# Fitting a nanobody to a taurine dioxygenase surface

A site built from helices, loops and strands poses a mixed chemical problem. A binder must cover nonpolar side chains while compensating every charged or polar group that it separates from water. Here the site belongs to an alpha-ketoglutarate-dependent taurine dioxygenase from Deinococci, possibly one domain of it.

Target sequence: MSAPNALFDLAVNRAAGVLRGLRPTDRAAALREWHARTRFARRVPLEAVVACLEGRPEGGEWHWSGGPQGAWLPGRAPFP

Starting nanobody: EVQLQASGGGLVQAGGSLRLSCAASGSSARINAMAWYRQSPGKERELVAKSAILGITYADSVKGRFTISNDAAKNTVDLQMNSLKPEDTAVYYCNAFLSRVSPNSIRMFDVWGQGTQVTVSS

In silico complex, binder last:
């Protein structure tokens, strides 16, 4: 139950660490590269990570695809 | 739910300083950013300063005079306001940008604190 939550928090926390000490102009490329290379992080959409890092109020909504091998997908869950 | 409590407003002479503080309480959501807005009578609410993981943004009218800072241990964001001018007179609101992660959904939203009056006399 907490595994999808833990995965999301881990991705955001690790992404924040990647950006630490980088110039703002270097951040987007570094984050994209990290996200592409990091297997567990690809289970969290980059857009969700960016929204958390930027603090956007209209950052959107995501749902878990289900099961222990799932991933976060954009949008509301199709079957609540 | 997260609640925001703003404090530190008051009356000060021009050229003076004030420090506003906004404390977040509650659980169930991660705070991704905190911001200060202000509103003067007859004007639209405007962003003063925002502190997010990716960086800090200031309104042009306050750059060099105001400083936003976070205290992660206290879940607070402060706004140090120096060299205050009568034009800074306004109700100041803090705002937090949140993510809520439930077992099958993530939602992003914001919450507002109640305003605190800042009055700068000449």
């Amino acid at each position: 139950m907490s595994a999808p939550n833990a995965l999301f928090d881990l991705a955001v926390n690790r992404a924040a660490g990647v950006l630490r000490g980088l110039r703002p102009t270097d951040r987007a490329a570094a984050l994209r590269e990290w996200h592409a290379r990091t297997r567990f992080a690809r289970r969290v959409p980059l857009e969700a990570v960016v929204a958390c890092l930027e603090g956007r109020p209209e950052g959107g909504e995501w749902h878990w695809s289900g099961g222990p091998q799932g991933a976060w997908l954009p949008g509301r869950a199709p079957f609540p | 739910e997260v609640q925001l409590q703003a404090s530190g407003g008051g009356l000060v002479q021009a050229g003076g300083s004030l420090r506003l503080s906004c404390a977040a309480s509650g659980s169930s959501a991660r705070i991704n950013a905190m911001a200060w807005y202000r509103q003067s009578p007859g004007k639209e609410r405007e962003l003063v300063a925002k502190s997010a993981i990716l960086g800090i943004t200031y309104a042009d009218s306050v750059k060099g005079r105001f400083t936003i800072s976070n205290d992660a241990a206290k879940n607070t964001v402060d706004l140090q306001m120096n060299s205050l001018k009568p034009e800074d007179t306004a109700v100041y609101y803090c705002n937090a940008f949140l993510s809520r992660v439930s077992p099958n959904s993530i939602r992003m939203f914001d919450v507002w604190g109640q305003g605190t009056q800042v009055t700068v006399s000449s």

All structures and changes in binding are computed, not measured. Each candidate is compared with the parent, the best design so far. Mutations are always in the binder, and numbering is sequential along each chain, not by an antibody scheme.

## Ala52 to His and Leu54 to Asp

Predicted affinity falls sharply, and no reliable pose emerges. In the parent, Leu54 of CDR2 lies against target Leu19, Arg27 and Leu53. A carboxylate may suit this largely nonpolar patch poorly, although the bulkier His52 could also be responsible.

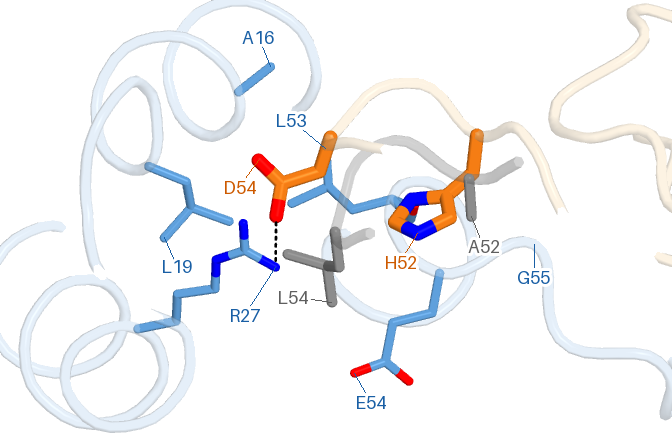
Leu54 to Asp and Ala52 to His, with old side chains gray, new ones orange, and target residues including Leu19, Arg27 and Leu53 blue. In every panel, a dashed line is a polar contact in that particular model; only those that persist from model to model count as bonds in the text.

## Leu54 to Met and Asp110 to Leu

Predicted affinity is essentially unchanged, so the parent stays. Met54 keeps leucine's neighbors, reaches target Glu54 and adds a backbone hydrogen bond to target Leu53. Leu110, like aspartate, rests against target Pro57.

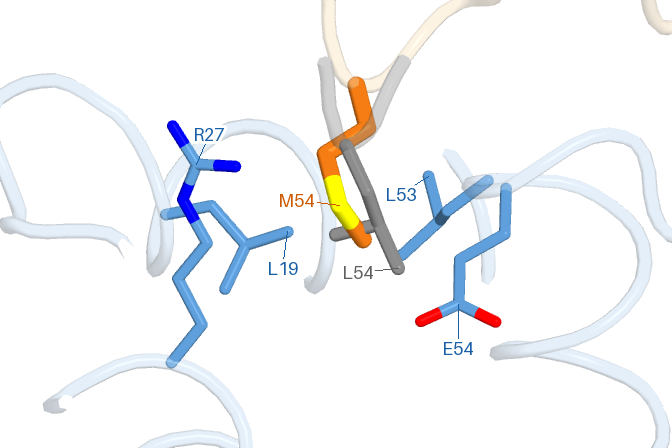
Leu54 to Met beside target Leu19, Arg27, Leu53 and Glu54.

## Met108 to Tyr and Phe109 to Gly

This candidate is expected to be a weaker binder. Tyr108 in CDR3 gains a hydrogen bond to the backbone of target Ala48 but loses methionine's backbone pairing with target Gly60. That exchange may be unfavorable, or Gly109 may loosen the loop.

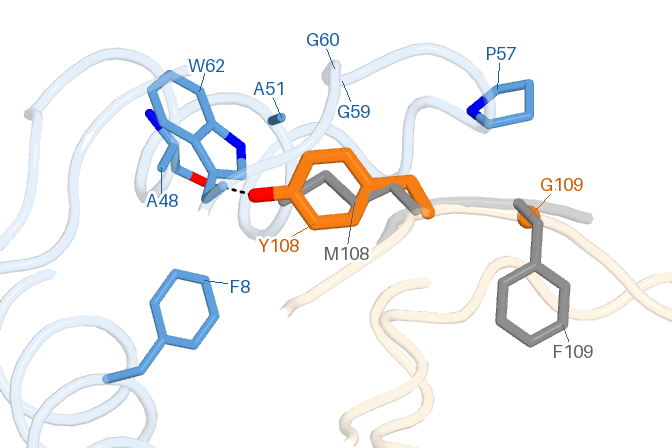
Met108 to Tyr and Phe109 to Gly near target Ala48, Gly60 and Trp62.

## Val101 to Ile

Predicted affinity holds about level, and valine stays. Valine touches target Asn5 and Phe8, whereas isoleucine keeps only Asn5, so the extra carbon finds no new partner.

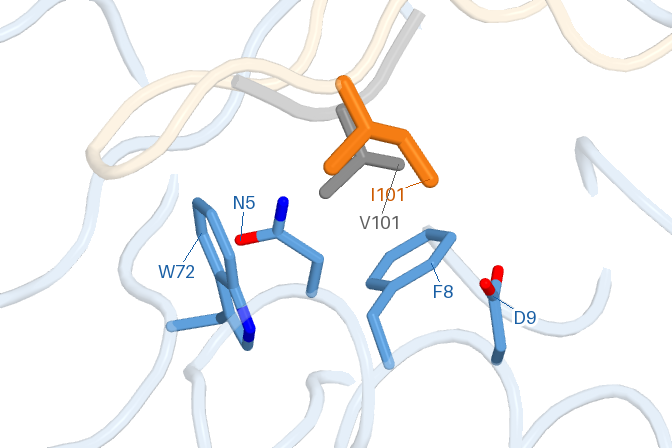
Val101 to Ile near target Asn5, Phe8 and Asp9.

## Asp110 to Ser

Little change in affinity is expected, and the mutation is set aside. Serine only grazes target Pro57, suggesting that neither aspartate's closer contact nor its charge matters much.

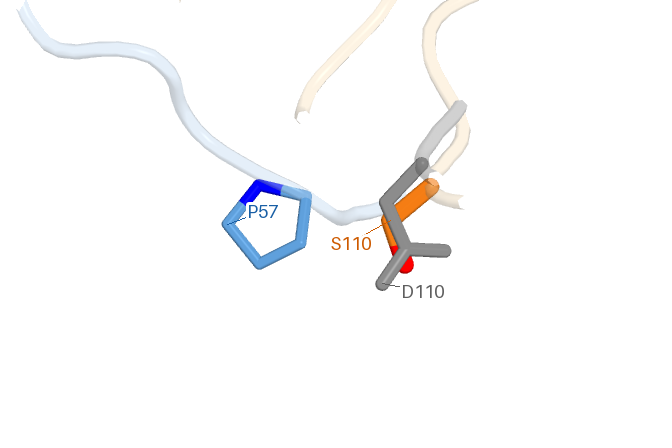
Asp110 to Ser beside target Pro57.

## Arg30 to Lys and Met108 to Pro

These mutations are expected to hurt, and the pose becomes uncertain. Arg30 is peripheral, but Met108 pairs its backbone with target Gly60. Proline, rigid and lacking an amide hydrogen, could disrupt that pairing, though its effect is not isolated.

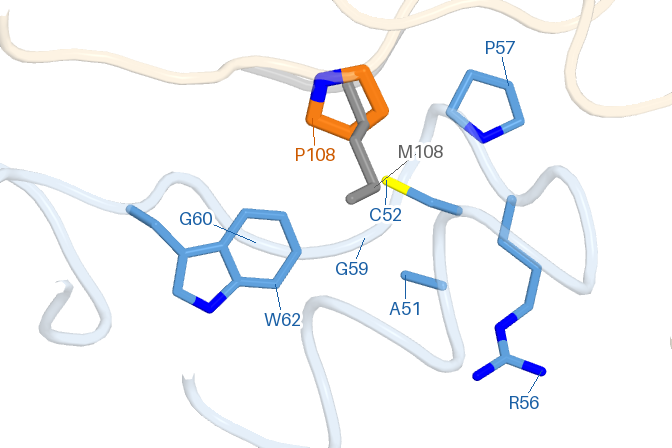
Met108 to Pro near target Cys52, Gly60 and Trp62.

## Ile106 to Val and Met108 to Val

Predicted affinity rises, and this candidate becomes the parent. The valines preserve the backbone hydrogen bonds to target Trp62 and Gly60. Val106 still touches target Phe8 and Trp72, while Val108 trades target Ala48 and Cys52 for Gly59 and Gly60. Binder Ile53 also gains a backbone hydrogen bond to target Arg27. Compact, beta-branched residues plausibly favor this extended stretch, but the credit belongs to the pair.

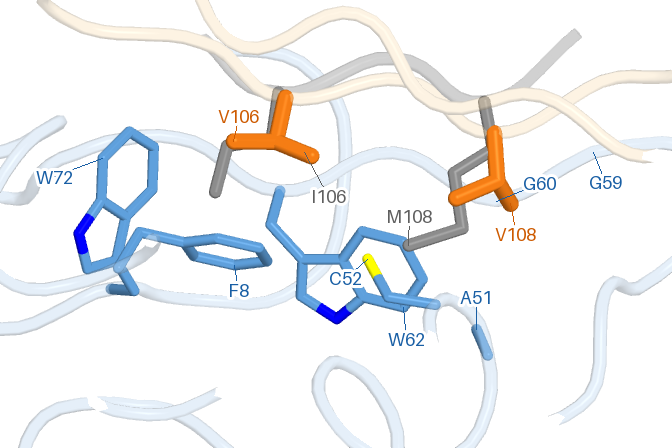
Ile106 to Val and Met108 to Val with target Phe8, Gly60, Trp62 and Trp72.

## Phe97 to Gln and Asp110 to Val

The candidate is predicted to bind more weakly. Phe97 covers target Gly55, Arg56 and Pro57; glutamine covers only Gly55, although it hydrogen-bonds to the target backbone. Binder Lys50 and Ile53 lose hydrogen bonds. Since Val110 keeps aspartate's contact, the missing ring is the likelier cause.

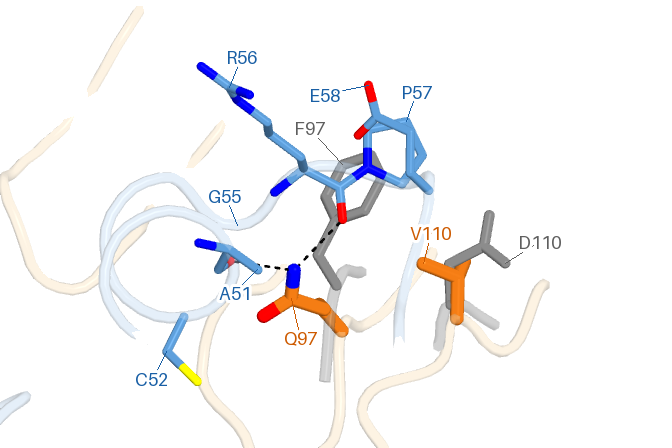
Phe97 to Gln and Asp110 to Val along target Gly55, Arg56 and Pro57.

## Asn32 to Ser and Phe109 to Pro

This pair is expected to reduce affinity greatly, and the binder cannot be placed reliably. Serine may be too short to keep Asn32's hydrogen bond to the backbone of target Cys52. Phe109 hardly meets the target, but proline there could distort CDR3.

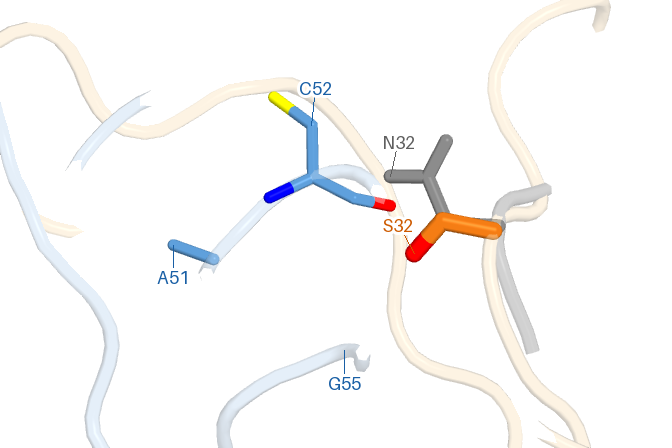
Asn32 to Ser, laid onto the parent's pose, near target Ala51, Cys52 and Gly55.

## Ser102 to Leu and Val108 to Ala

Predicted affinity falls steeply. Ala108 keeps its backbone pairing but withdraws from target Ala51 and Gly59, and binder Val101 loses target Phe8. Leu102 gains a backbone hydrogen bond to target Asn5. Alanine may underfill its site, though either mutation could contribute.

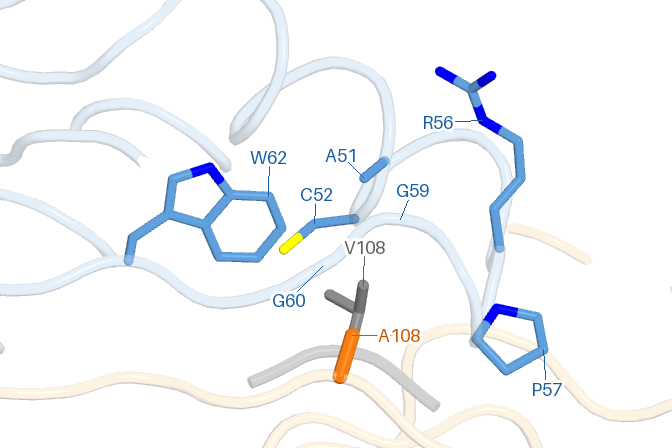
Val108 to Ala near target Ala51, Pro57, Gly60 and Trp62.

## Asn32 to Tyr and Phe97 to Tyr

A much weaker binder is expected. Tyr97 keeps phenylalanine's contacts, while Tyr32 reaches target Val12 but gives up the hydrogen bond to target Cys52. Binder Ala52, Ile53 and Val101 also lose contacts, suggesting that the added bulk shifts the interface.

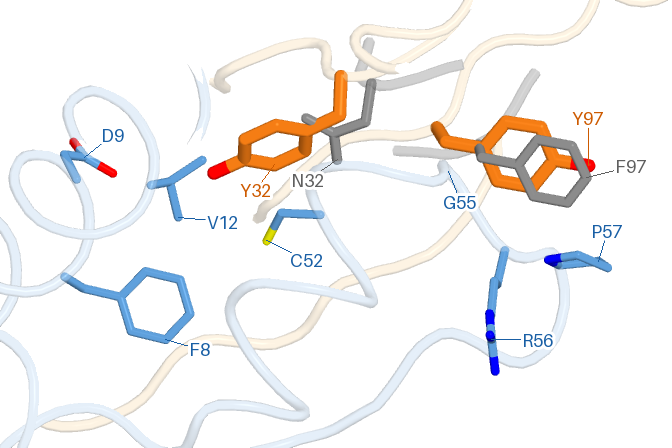
Asn32 to Tyr and Phe97 to Tyr near target Val12, Cys52 and Pro57.

## Val101 to Tyr

This mutation is expected to enhance affinity and is carried forward. Tyrosine retains target Asn5 and Phe8 and adds a hydrogen bond to target Asp9. Binder Arg30 gains a salt bridge to that aspartate, though CDR2 loses some contacts. Unlike isoleucine, tyrosine offers both a broad ring and a polar tip, which appears to suit this mixed helix face.

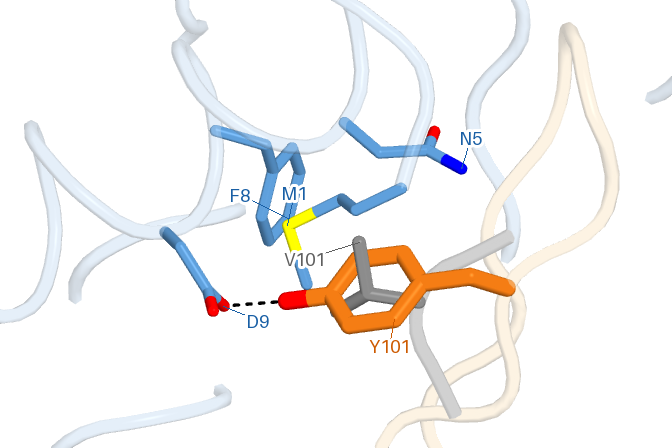
Val101 to Tyr against target Met1, Asn5, Phe8 and Asp9.

## Ser105 to Gly

Predicted affinity falls. Serine rests against target His63, whereas glycine only brushes its surroundings. The lost contact or a more flexible backbone may account for the cost.

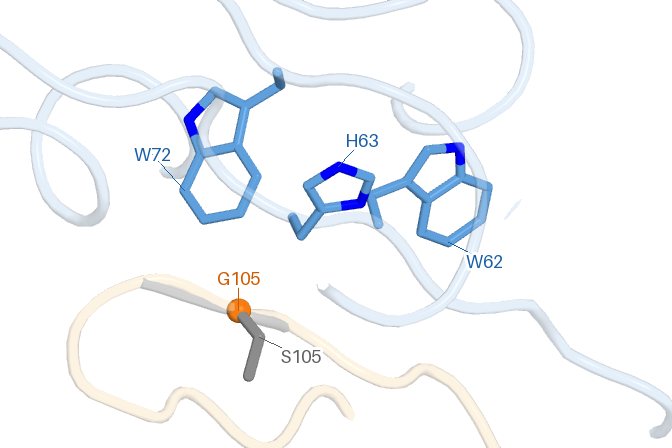
Ser105 to Gly beside target Trp62, His63 and Trp72.

## Asp110 to Gly

The candidate is predicted to bind far more weakly. Contact with target Pro57 disappears, but that explains little, since serine is tolerated with hardly any. Glycine may instead destabilize the base of CDR3.

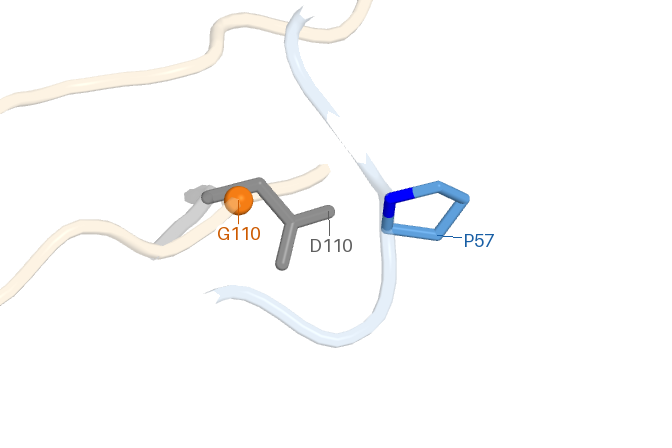
Asp110 to Gly beside target Pro57.

## Tyr101 to His and Val106 to Leu

Together these are expected to reduce affinity. His101 hydrogen-bonds to target Asn5 and Asp9 but no longer meets target Phe8, while Leu106 keeps valine's partners. Lost aromatic contact is a plausible cause, though leucine's shape may also matter.

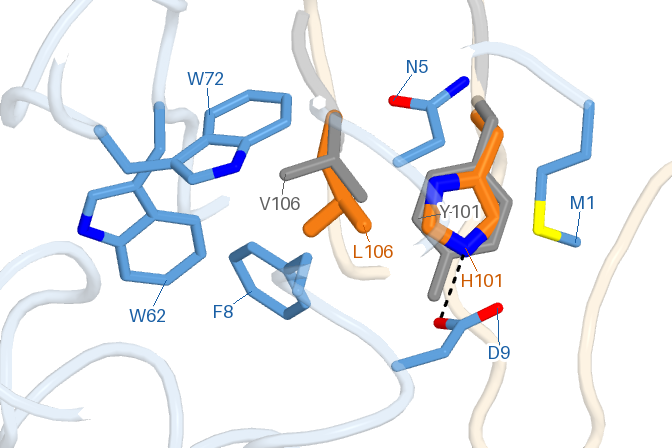
Tyr101 to His and Val106 to Leu with target Asn5, Phe8, Asp9 and Trp62.

## Ala52 to Thr and Arg107 to Leu

Weaker binding is predicted. Position 52 stays marginal, and Leu107 settles against target Glu61, which arginine only skims. The contacts do not explain the result, although removing a positive charge near glutamate could be costly.

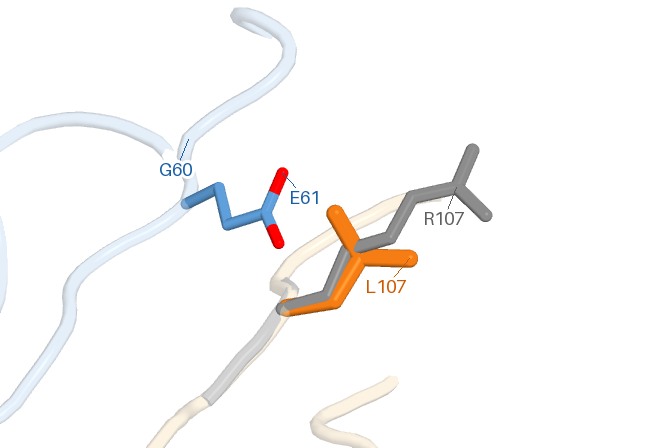
Arg107 to Leu beside target Gly60 and Glu61.

## Gly55 to Ser and Ser105 to Gly

This candidate is predicted to bind more tightly, and both mutations enter the parent. Binder Gly55 has no stable partner, whereas Ser55 hydrogen-bonds to target Glu54, and neighboring binder residues Ala52 and Ile53 gain contacts. Gly105 again makes only glancing contact. Because it is expected to hurt on its own in the same parent, the gain most likely comes from Ser55.

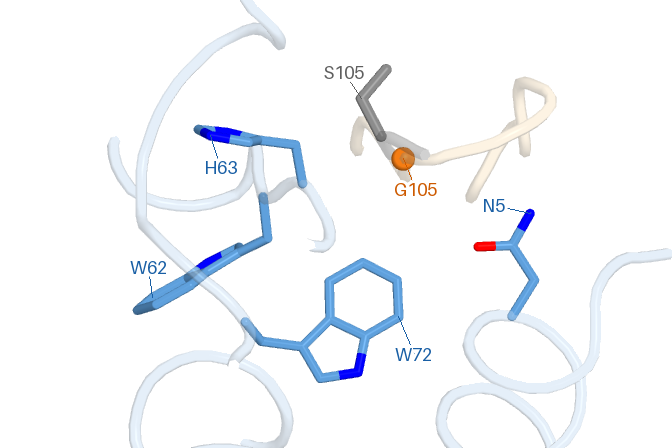
Ser105 to Gly near target Asn5, Trp62, His63 and Trp72.

## Leu54 to Phe

The mutation is expected to hurt. Phenylalanine reaches target Ala28 but loses target Val50, and binder positions 54 and 55 both lose hydrogen bonds to target Glu54. The ring may be too bulky for CDR2 to stay seated.

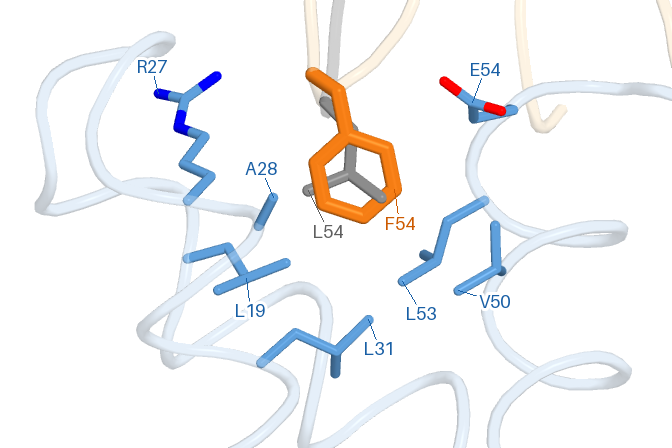
Leu54 to Phe among target Leu19, Arg27, Ala28, Val50 and Glu54.

## Ser99 to Arg and Asp110 to Ser

Predicted affinity rises, and both mutations are kept. Ser99 scarcely reaches target Cys52. Arginine lies along target Val12 and Cys52, forms a salt bridge with target Asp9 and hydrogen-bonds to target Asn13. Binder Ile31 and Asn32 gain hydrogen bonds to target Arg20 as Asn32 leaves Cys52. Since Ser110 alone is neutral in an earlier parent, Arg99 probably supplies the gain.

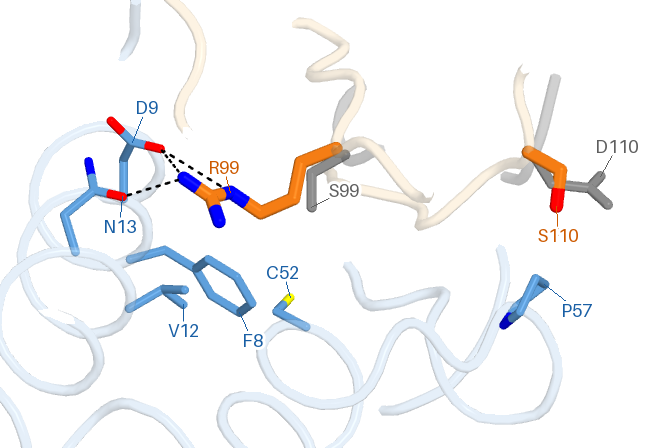
Ser99 to Arg and Asp110 to Ser with target Asp9, Val12, Asn13, Cys52 and Pro57.

## The accumulated mutations

This last candidate is the best overall, carrying Ser55, Arg99, Tyr101, Gly105, Val106, Val108 and Ser110. Its interface is modelled with confidence, and it is expected to be a far stronger binder than the starting nanobody.

Final sequence: EVQLQASGGGLVQAGGSLRLSCAASGSSARINAMAWYRQSPGKERELVAKSAILSITYADSVKGRFTISNDAAKNTVDLQMNSLKPEDTAVYYCNAFLRRYSPNGVRVFSVWGQGTQVTVSS

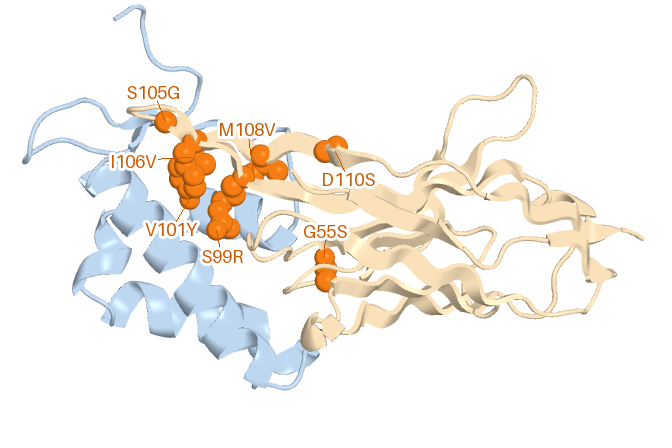
The final complex, with the target pale blue, the binder pale orange and side chains that differ from the start as orange spheres.

## What this target wants from a binder

The predictions favor a CDR3 whose backbone at positions 104, 106 and 108 pairs with target Trp64, Trp62 and Gly60, with compact valines at 106 and 108. Around target Asp9, they favor long side chains that combine nonpolar contact with a polar tip, as binder Arg99 and Tyr101 do. Binder Phe97 covers the target loop at Gly55 and Pro57. In CDR2, the preference is for a medium-sized nonpolar residue at 54 and a small hydrogen-bonding partner for target Glu54 at 55.

The predictions disfavor phenylalanine at binder position 54, glycine at 110, and glycine at 105 on its own. Evidence from paired mutations, which is less certain, also argues against aspartate at 54, proline at 108 or 109, alanine or tyrosine at 108, and replacing Asn32, Phe97 or Arg107.